Q: The target is a peptidase A2 domain-containing protein from Sulfolobales.

Target sequence: MSLNPSKKTLKVIKFSDFYGNLIPLLKIRFECPKLGRDKLVLGLIDTGSRYTVVNKYTANECFTEDEMRSRYVDRVIINNREYYRYSFRFSFPQLDEISWNFNAAIIEYNPYPEEIVPAVILGREDFLRNIIVCMYKSEWMTLYID

Starting minibinder: MSKYVKIYRKAKGDVLKEYKFLKLIIRDADGSKSPLEFVKEEFKQFKEAGYSKDEAKGVMSEVAGDQPRDAYKKIMKFLDSQ

A: All structures and effects on binding here are model predictions, with nothing measured.

Q: What happens with phenylalanine in place of the binder's Tyr19?

A: The variant ranks far lower. Tyr19, in helix 2, lies against the target's Leu40, Val41 and Leu42. Phenylalanine keeps the ring and lacks only the hydroxyl, yet the model finds no reliable placement for the binder. The contacts do not explain so large an effect.

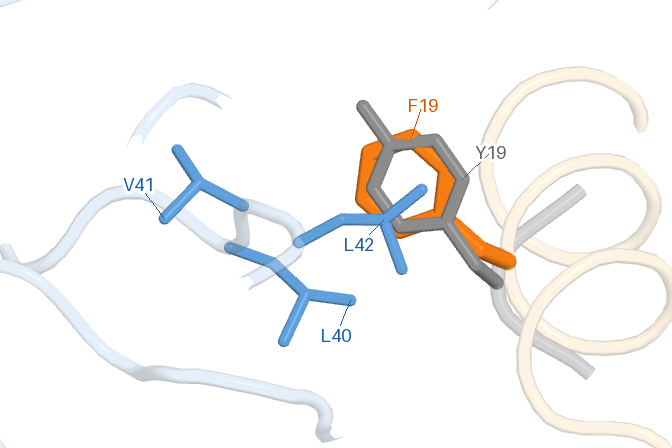
Phenylalanine (orange) in place of Tyr19 (gray), with target Leu40, Val41 and Leu42 (blue). Only one of the repeated predictions is pictured each time, with dashes for its possible hydrogen bonds; some don't hold up in repeat predictions, and the text doesn't count them.

Q: And tyrosine in place of Lys23, together with serine in place of Glu62?

A: By the model, this variant is much less likely to bind. Lys23, in helix 2, hydrogen-bonds to the backbone of target Leu40, though it sits near the like charge of target Lys39. Glu62, in helix 4, forms a salt bridge with target Lys27 and touches Pro93. No dependable complex emerges for the variant. Losing those polar contacts may be responsible, but neither replacement can be singled out.

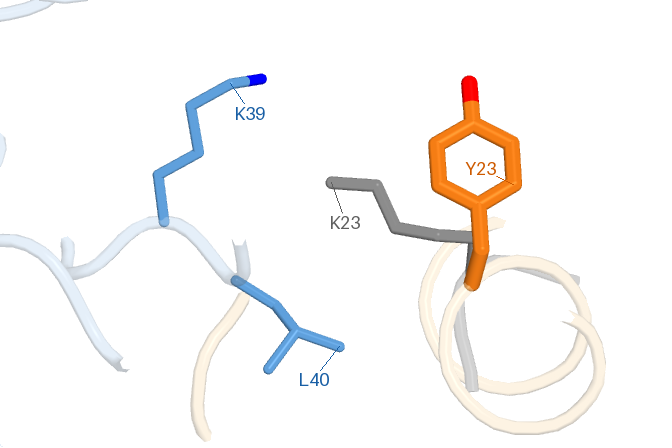
Tyrosine in place of Lys23, overlaid on the parent's pose beside target Lys39 and Leu40.

Q: What about tyrosine in place of both Lys57 and Asp66?

A: The modelled interface improves, and this becomes the parent sequence. Both positions are in helix 4, but 57 has no consistent target contact before or after. Asp66 rests against target Lys39 and Leu40 and hydrogen-bonds to the latter's backbone. Tyr66 gives up that bond while extending its reach to target Arg29 and Asp38, and the binder's Lys23 now packs against Leu40. A broad ring plausibly suits the carbon portions of these side chains, although the two replacements are not separated.

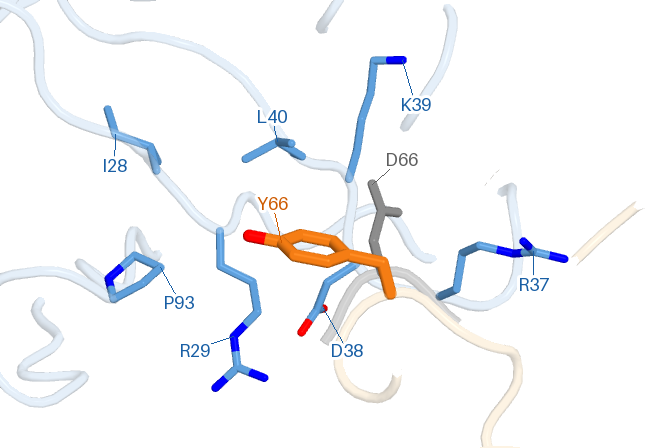
Tyrosine in place of Asp66, near target Arg29, Asp38, Lys39 and Leu40.

Q: On that parent, how does phenylalanine in place of both Tyr19 and Met60 fare?

A: It ranks far lower. Phe19 meets target Leu40, Val41 and Leu42 just as tyrosine does, and position 60, in helix 4, has no lasting contact with the target either way. The contacts leave the drop unexplained.

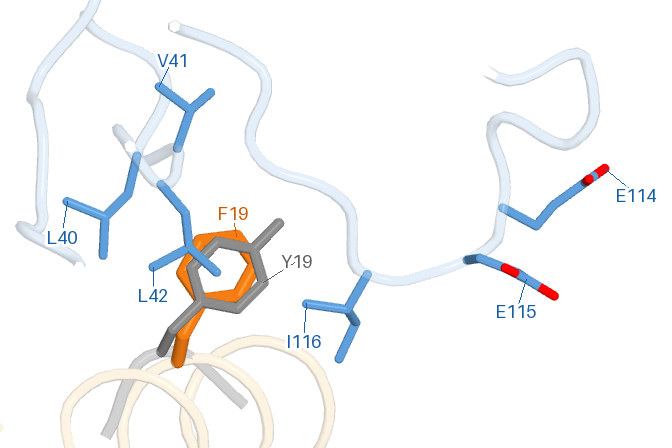
Phenylalanine in place of Tyr19 in the double variant, near target Leu40, Val41, Leu42 and Ile116.

Q: What does glutamine in place of Leu16 do?

A: Binding becomes much less likely, by the model, which cannot settle on a bound arrangement. Leu16, in helix 2, makes a backbone hydrogen bond to target Ser16 and nestles against Phe18 and Leu25. Glutamine could offer the same backbone bond, so the likelier problem is a polar amide on a hydrophobic patch.

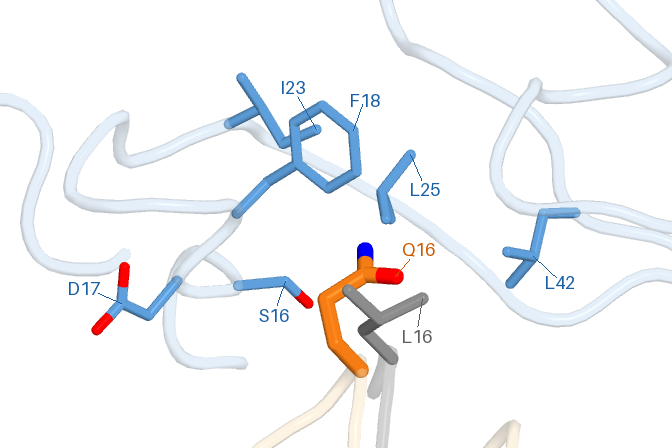
Glutamine in place of Leu16, overlaid on the parent's pose near target Ser16, Phe18 and Leu25.

Q: And phenylalanine in place of Tyr19 alone, now that the parent sequence carries Tyr57 and Tyr66?

A: It ranks about the same, and Tyr19 stays. Both rings cover target Leu40, Val41 and Leu42, so the hydroxyl appears dispensable here, unlike in the starting design. This suggests that the earlier double variant suffers from Phe60, alone or in combination with Phe19.

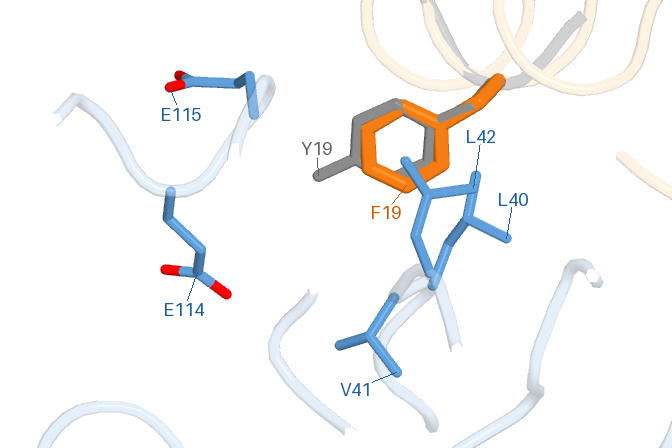
Phenylalanine in place of Tyr19, beside target Leu40, Val41 and Leu42.

Q: What comes of isoleucine in place of Leu22, with glutamate in place of Tyr66?

A: The modelled interface deteriorates. Leu22, in helix 2, touches target Lys27 and Leu40, whereas isoleucine reaches only Leu40. Glu66 stays against target Lys39 and Leu40 and adds backbone-mediated hydrogen bonds with Arg37 and Leu40, but loses Arg29 and Asp38. Elsewhere, the binder's Asp14 gains contacts with target Ser16 and Asp17, and its Val15 a backbone hydrogen bond to Ser16. The lost packing may outweigh these gains, with either replacement potentially to blame.

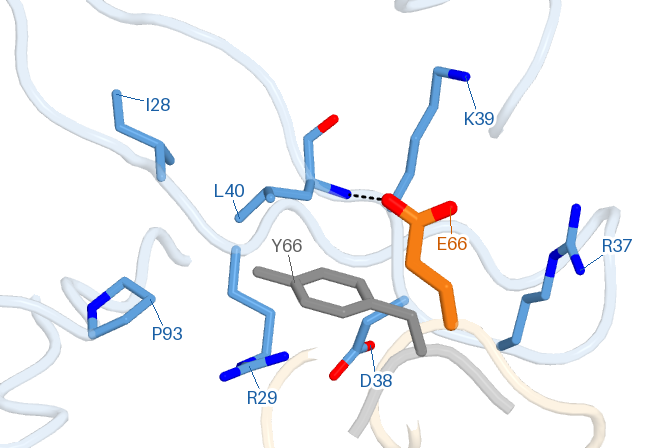
Glutamate in place of Tyr66, near target Arg29 and Arg37 through Leu40.

Q: How about phenylalanine in place of Ile26?

A: That variant ranks far lower. Ile26, in helix 2, only grazes target Leu40, while phenylalanine sits against it. The added contact does not account for the result; perhaps the larger ring disturbs how the helix is seated.

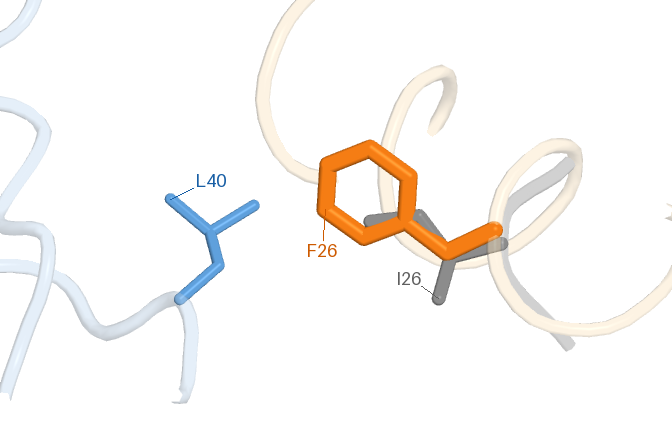
Phenylalanine in place of Ile26, next to target Leu40.

Q: And asparagine in place of Gly13?

A: The model makes this one much less likely to bind and leaves its placement uncertain. Gly13 lies in the loop before helix 2 and just brushes target Lys14. So slight a contact explains little, but the loop may need a backbone shape that glycine adopts most easily.

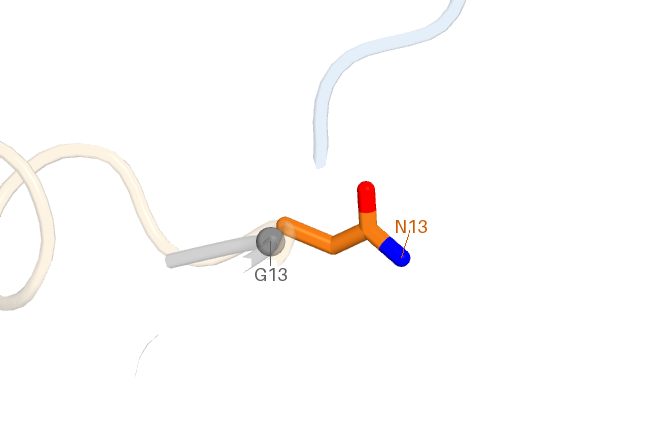
Asparagine in place of Gly13, with no target residue near enough to show.

Q: What is the effect of glutamine in place of Glu62?

A: The ranking is essentially unchanged, and the parent sequence keeps Glu62. The salt bridge to target Lys27 gives way to faint contacts with Lys27 and Pro93. The charge at this position therefore seems optional, at least with a side chain of similar size.

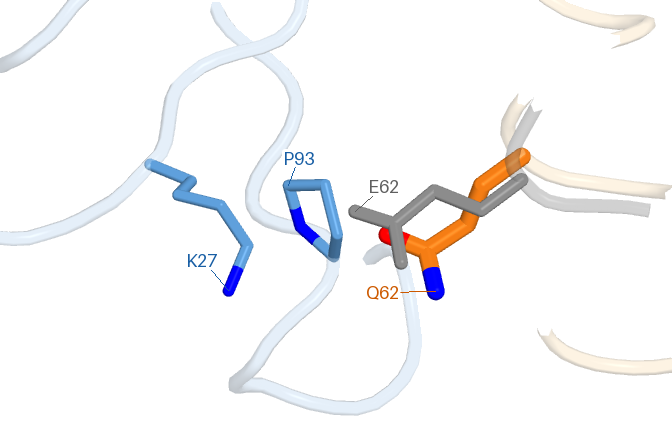
Glutamine in place of Glu62, with target Lys27 and Pro93.

Q: What about phenylalanine in place of Tyr19, combined with arginine in place of Asp30?

A: This pair ranks far lower, with no trustworthy bound structure. In the parent, Tyr19 covers target Leu40 through Leu42, and Asp30, in helix 2, forms a salt bridge with target Arg37. Since Phe19 alone is tolerated on this parent, suspicion falls on Arg30, which would turn an attraction into a repulsion between two positive charges.

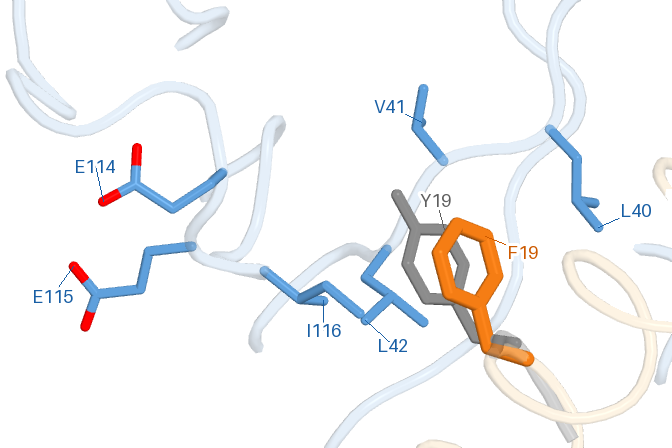
Phenylalanine in place of Tyr19 in this pair, near target Leu40, Val41, Leu42 and Ile116.

Q: How does phenylalanine in place of Val15 turn out?

A: It is far less likely to bind, by the model. Val15, in helix 2, fits against target Leu25 and Leu26, and the variant cannot be positioned with confidence. Both side chains are hydrophobic, so the ring is probably too bulky for the space.

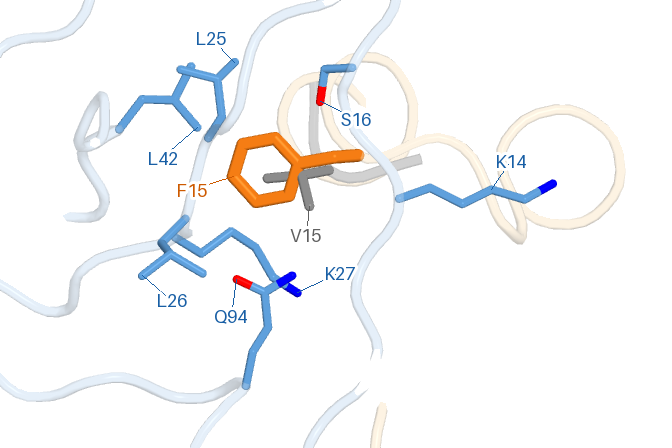
Phenylalanine in place of Val15, overlaid on the parent's pose near target Leu25, Leu26 and Lys27.

Q: And histidine in place of Asp14, along with glycine in place of Tyr19?

A: The variant ranks much lower and yields no convincing complex. Asp14, in the loop, makes only glancing contact with target Ser16 and Asp17. Glycine removes the ring that covers target Leu40, Val41 and Leu42, and it also tends to destabilize helices. That makes it the more plausible cause, though histidine may contribute.

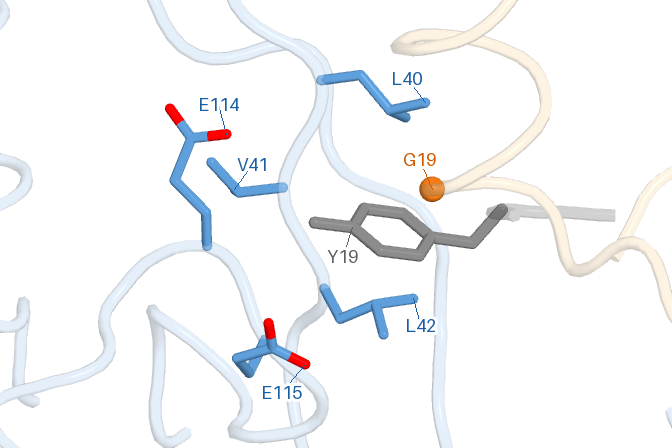
Glycine in place of Tyr19, overlaid on the parent's pose beside target Leu40, Val41 and Leu42.

Q: What follows from leucine in place of Glu18?

A: The predicted likelihood of binding falls steeply, and no clear docking position remains. Glu18, in helix 2, forms a salt bridge with target Lys27, which leucine cannot supply. Of the binder's two glutamates paired with that lysine, this may be the more important, although leucine is a harsher replacement than the glutamine at 62.

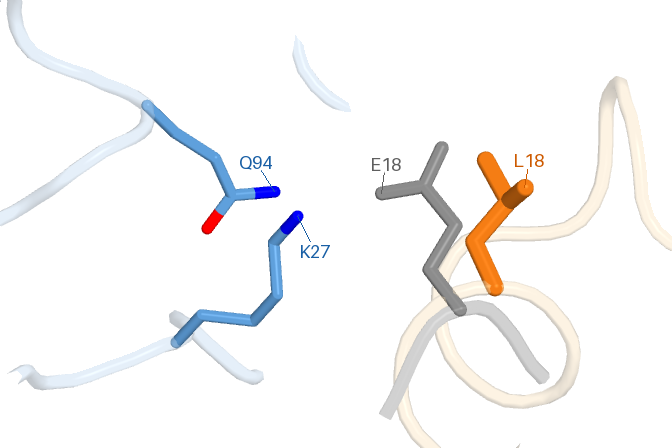
Leucine in place of Glu18, overlaid on the parent's pose with target Lys27 and Gln94.

Q: What about glutamate in place of Tyr66 by itself?

A: The modelled interface deteriorates sharply. Glutamate again gains hydrogen bonds with target Arg37 and Leu40 while losing Arg29 and Asp38. The binder's Leu22 also parts from target Lys27, and target Arg37 loses both its salt bridge with Asp30 and its contact with Pro68. The ring may thus help hold neighboring contacts together. Why the drop is milder alongside Ile22 is unclear, though the contacts gained by Asp14 and Val15 there may compensate.

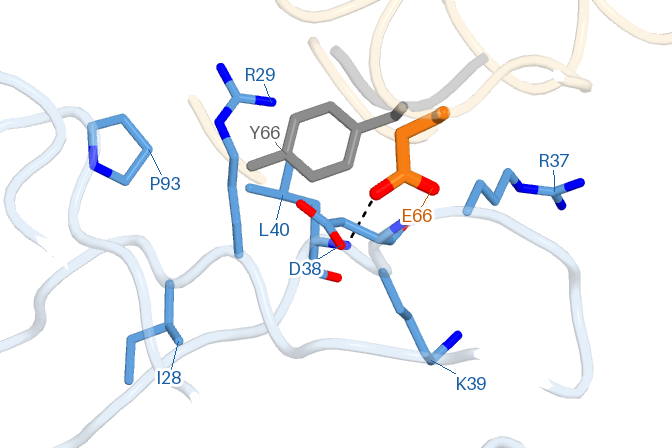
Glutamate alone in place of Tyr66, near target Arg29 and Arg37 through Leu40.

Q: And methionine in place of Gln67?

A: This variant ranks higher and becomes the parent sequence. Position 67 is in the loop after helix 4, and either residue only skims target Arg37. Methionine is less polar and might alter how the loop sits, but the contacts do not explain the gain.

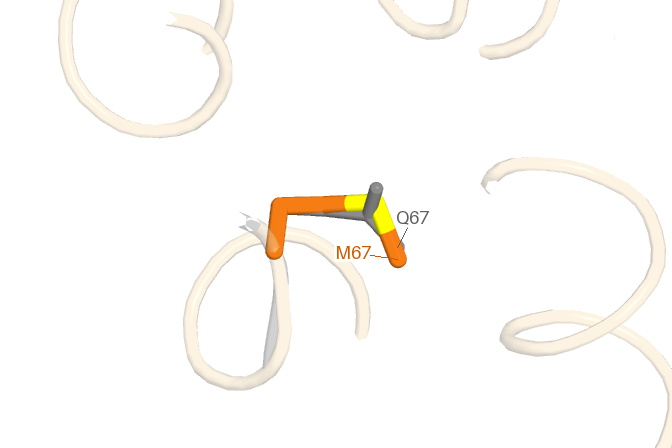
Methionine in place of Gln67, with no target residue near enough to show.

Q: Which design comes out best overall?

A: The one carrying tyrosine in place of Lys57 and Asp66, and methionine in place of Gln67. It ranks far higher than the start, and its interface is predicted with confidence.

Final sequence: MSKYVKIYRKAKGDVLKEYKFLKLIIRDADGSKSPLEFVKEEFKQFKEAGYSKDEAYGVMSEVAGYMPRDAYKKIMKFLDSQ

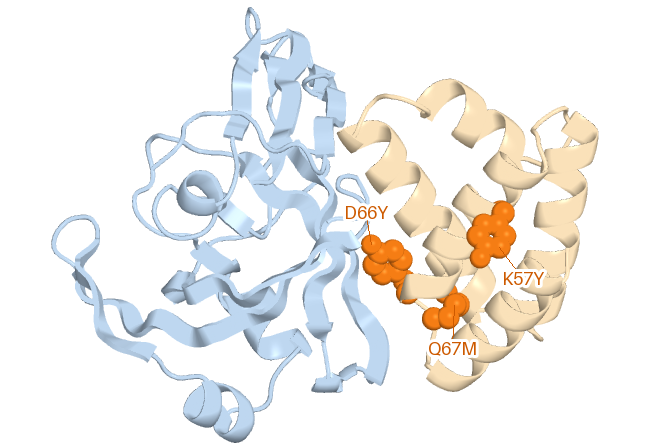
The final complex, with the target pale blue, the binder pale orange, and the side chains of binder Tyr57, Tyr66 and Met67 as orange spheres.

Q: What does this target want from a binder?

A: The predictions favor a helix laying well-fitted nonpolar surfaces against the target's strands: compact Val15 on target Leu25 and Leu26, Leu16 on target Phe18 and the loop residue Ile116, an aromatic ring at 19 over target Leu40 through Leu42, and Leu22 against target Lys27 and Leu40. Tyrosine is the safer ring at 19, since tolerance of phenylalanine depends on the surrounding sequence.

Around this core, they favor acidic residues at binder positions 18 and 30, facing target Lys27 and Arg37, and tyrosine over an acid at 66, spanning target Arg29 and Asp38 through Leu40. Methionine is preferred at 67 for unclear reasons, Tyr57 is carried along without a demonstrated role, and the charge at 62 appears expendable.

The predictions argue against bulky rings at 15, 26 and probably 60, a polar side chain at 16, a hydrophobic one at 18, and asparagine in place of Gly13. Glycine at 19 and a positive charge at 30 also look unfavorable, though each appears only alongside another replacement.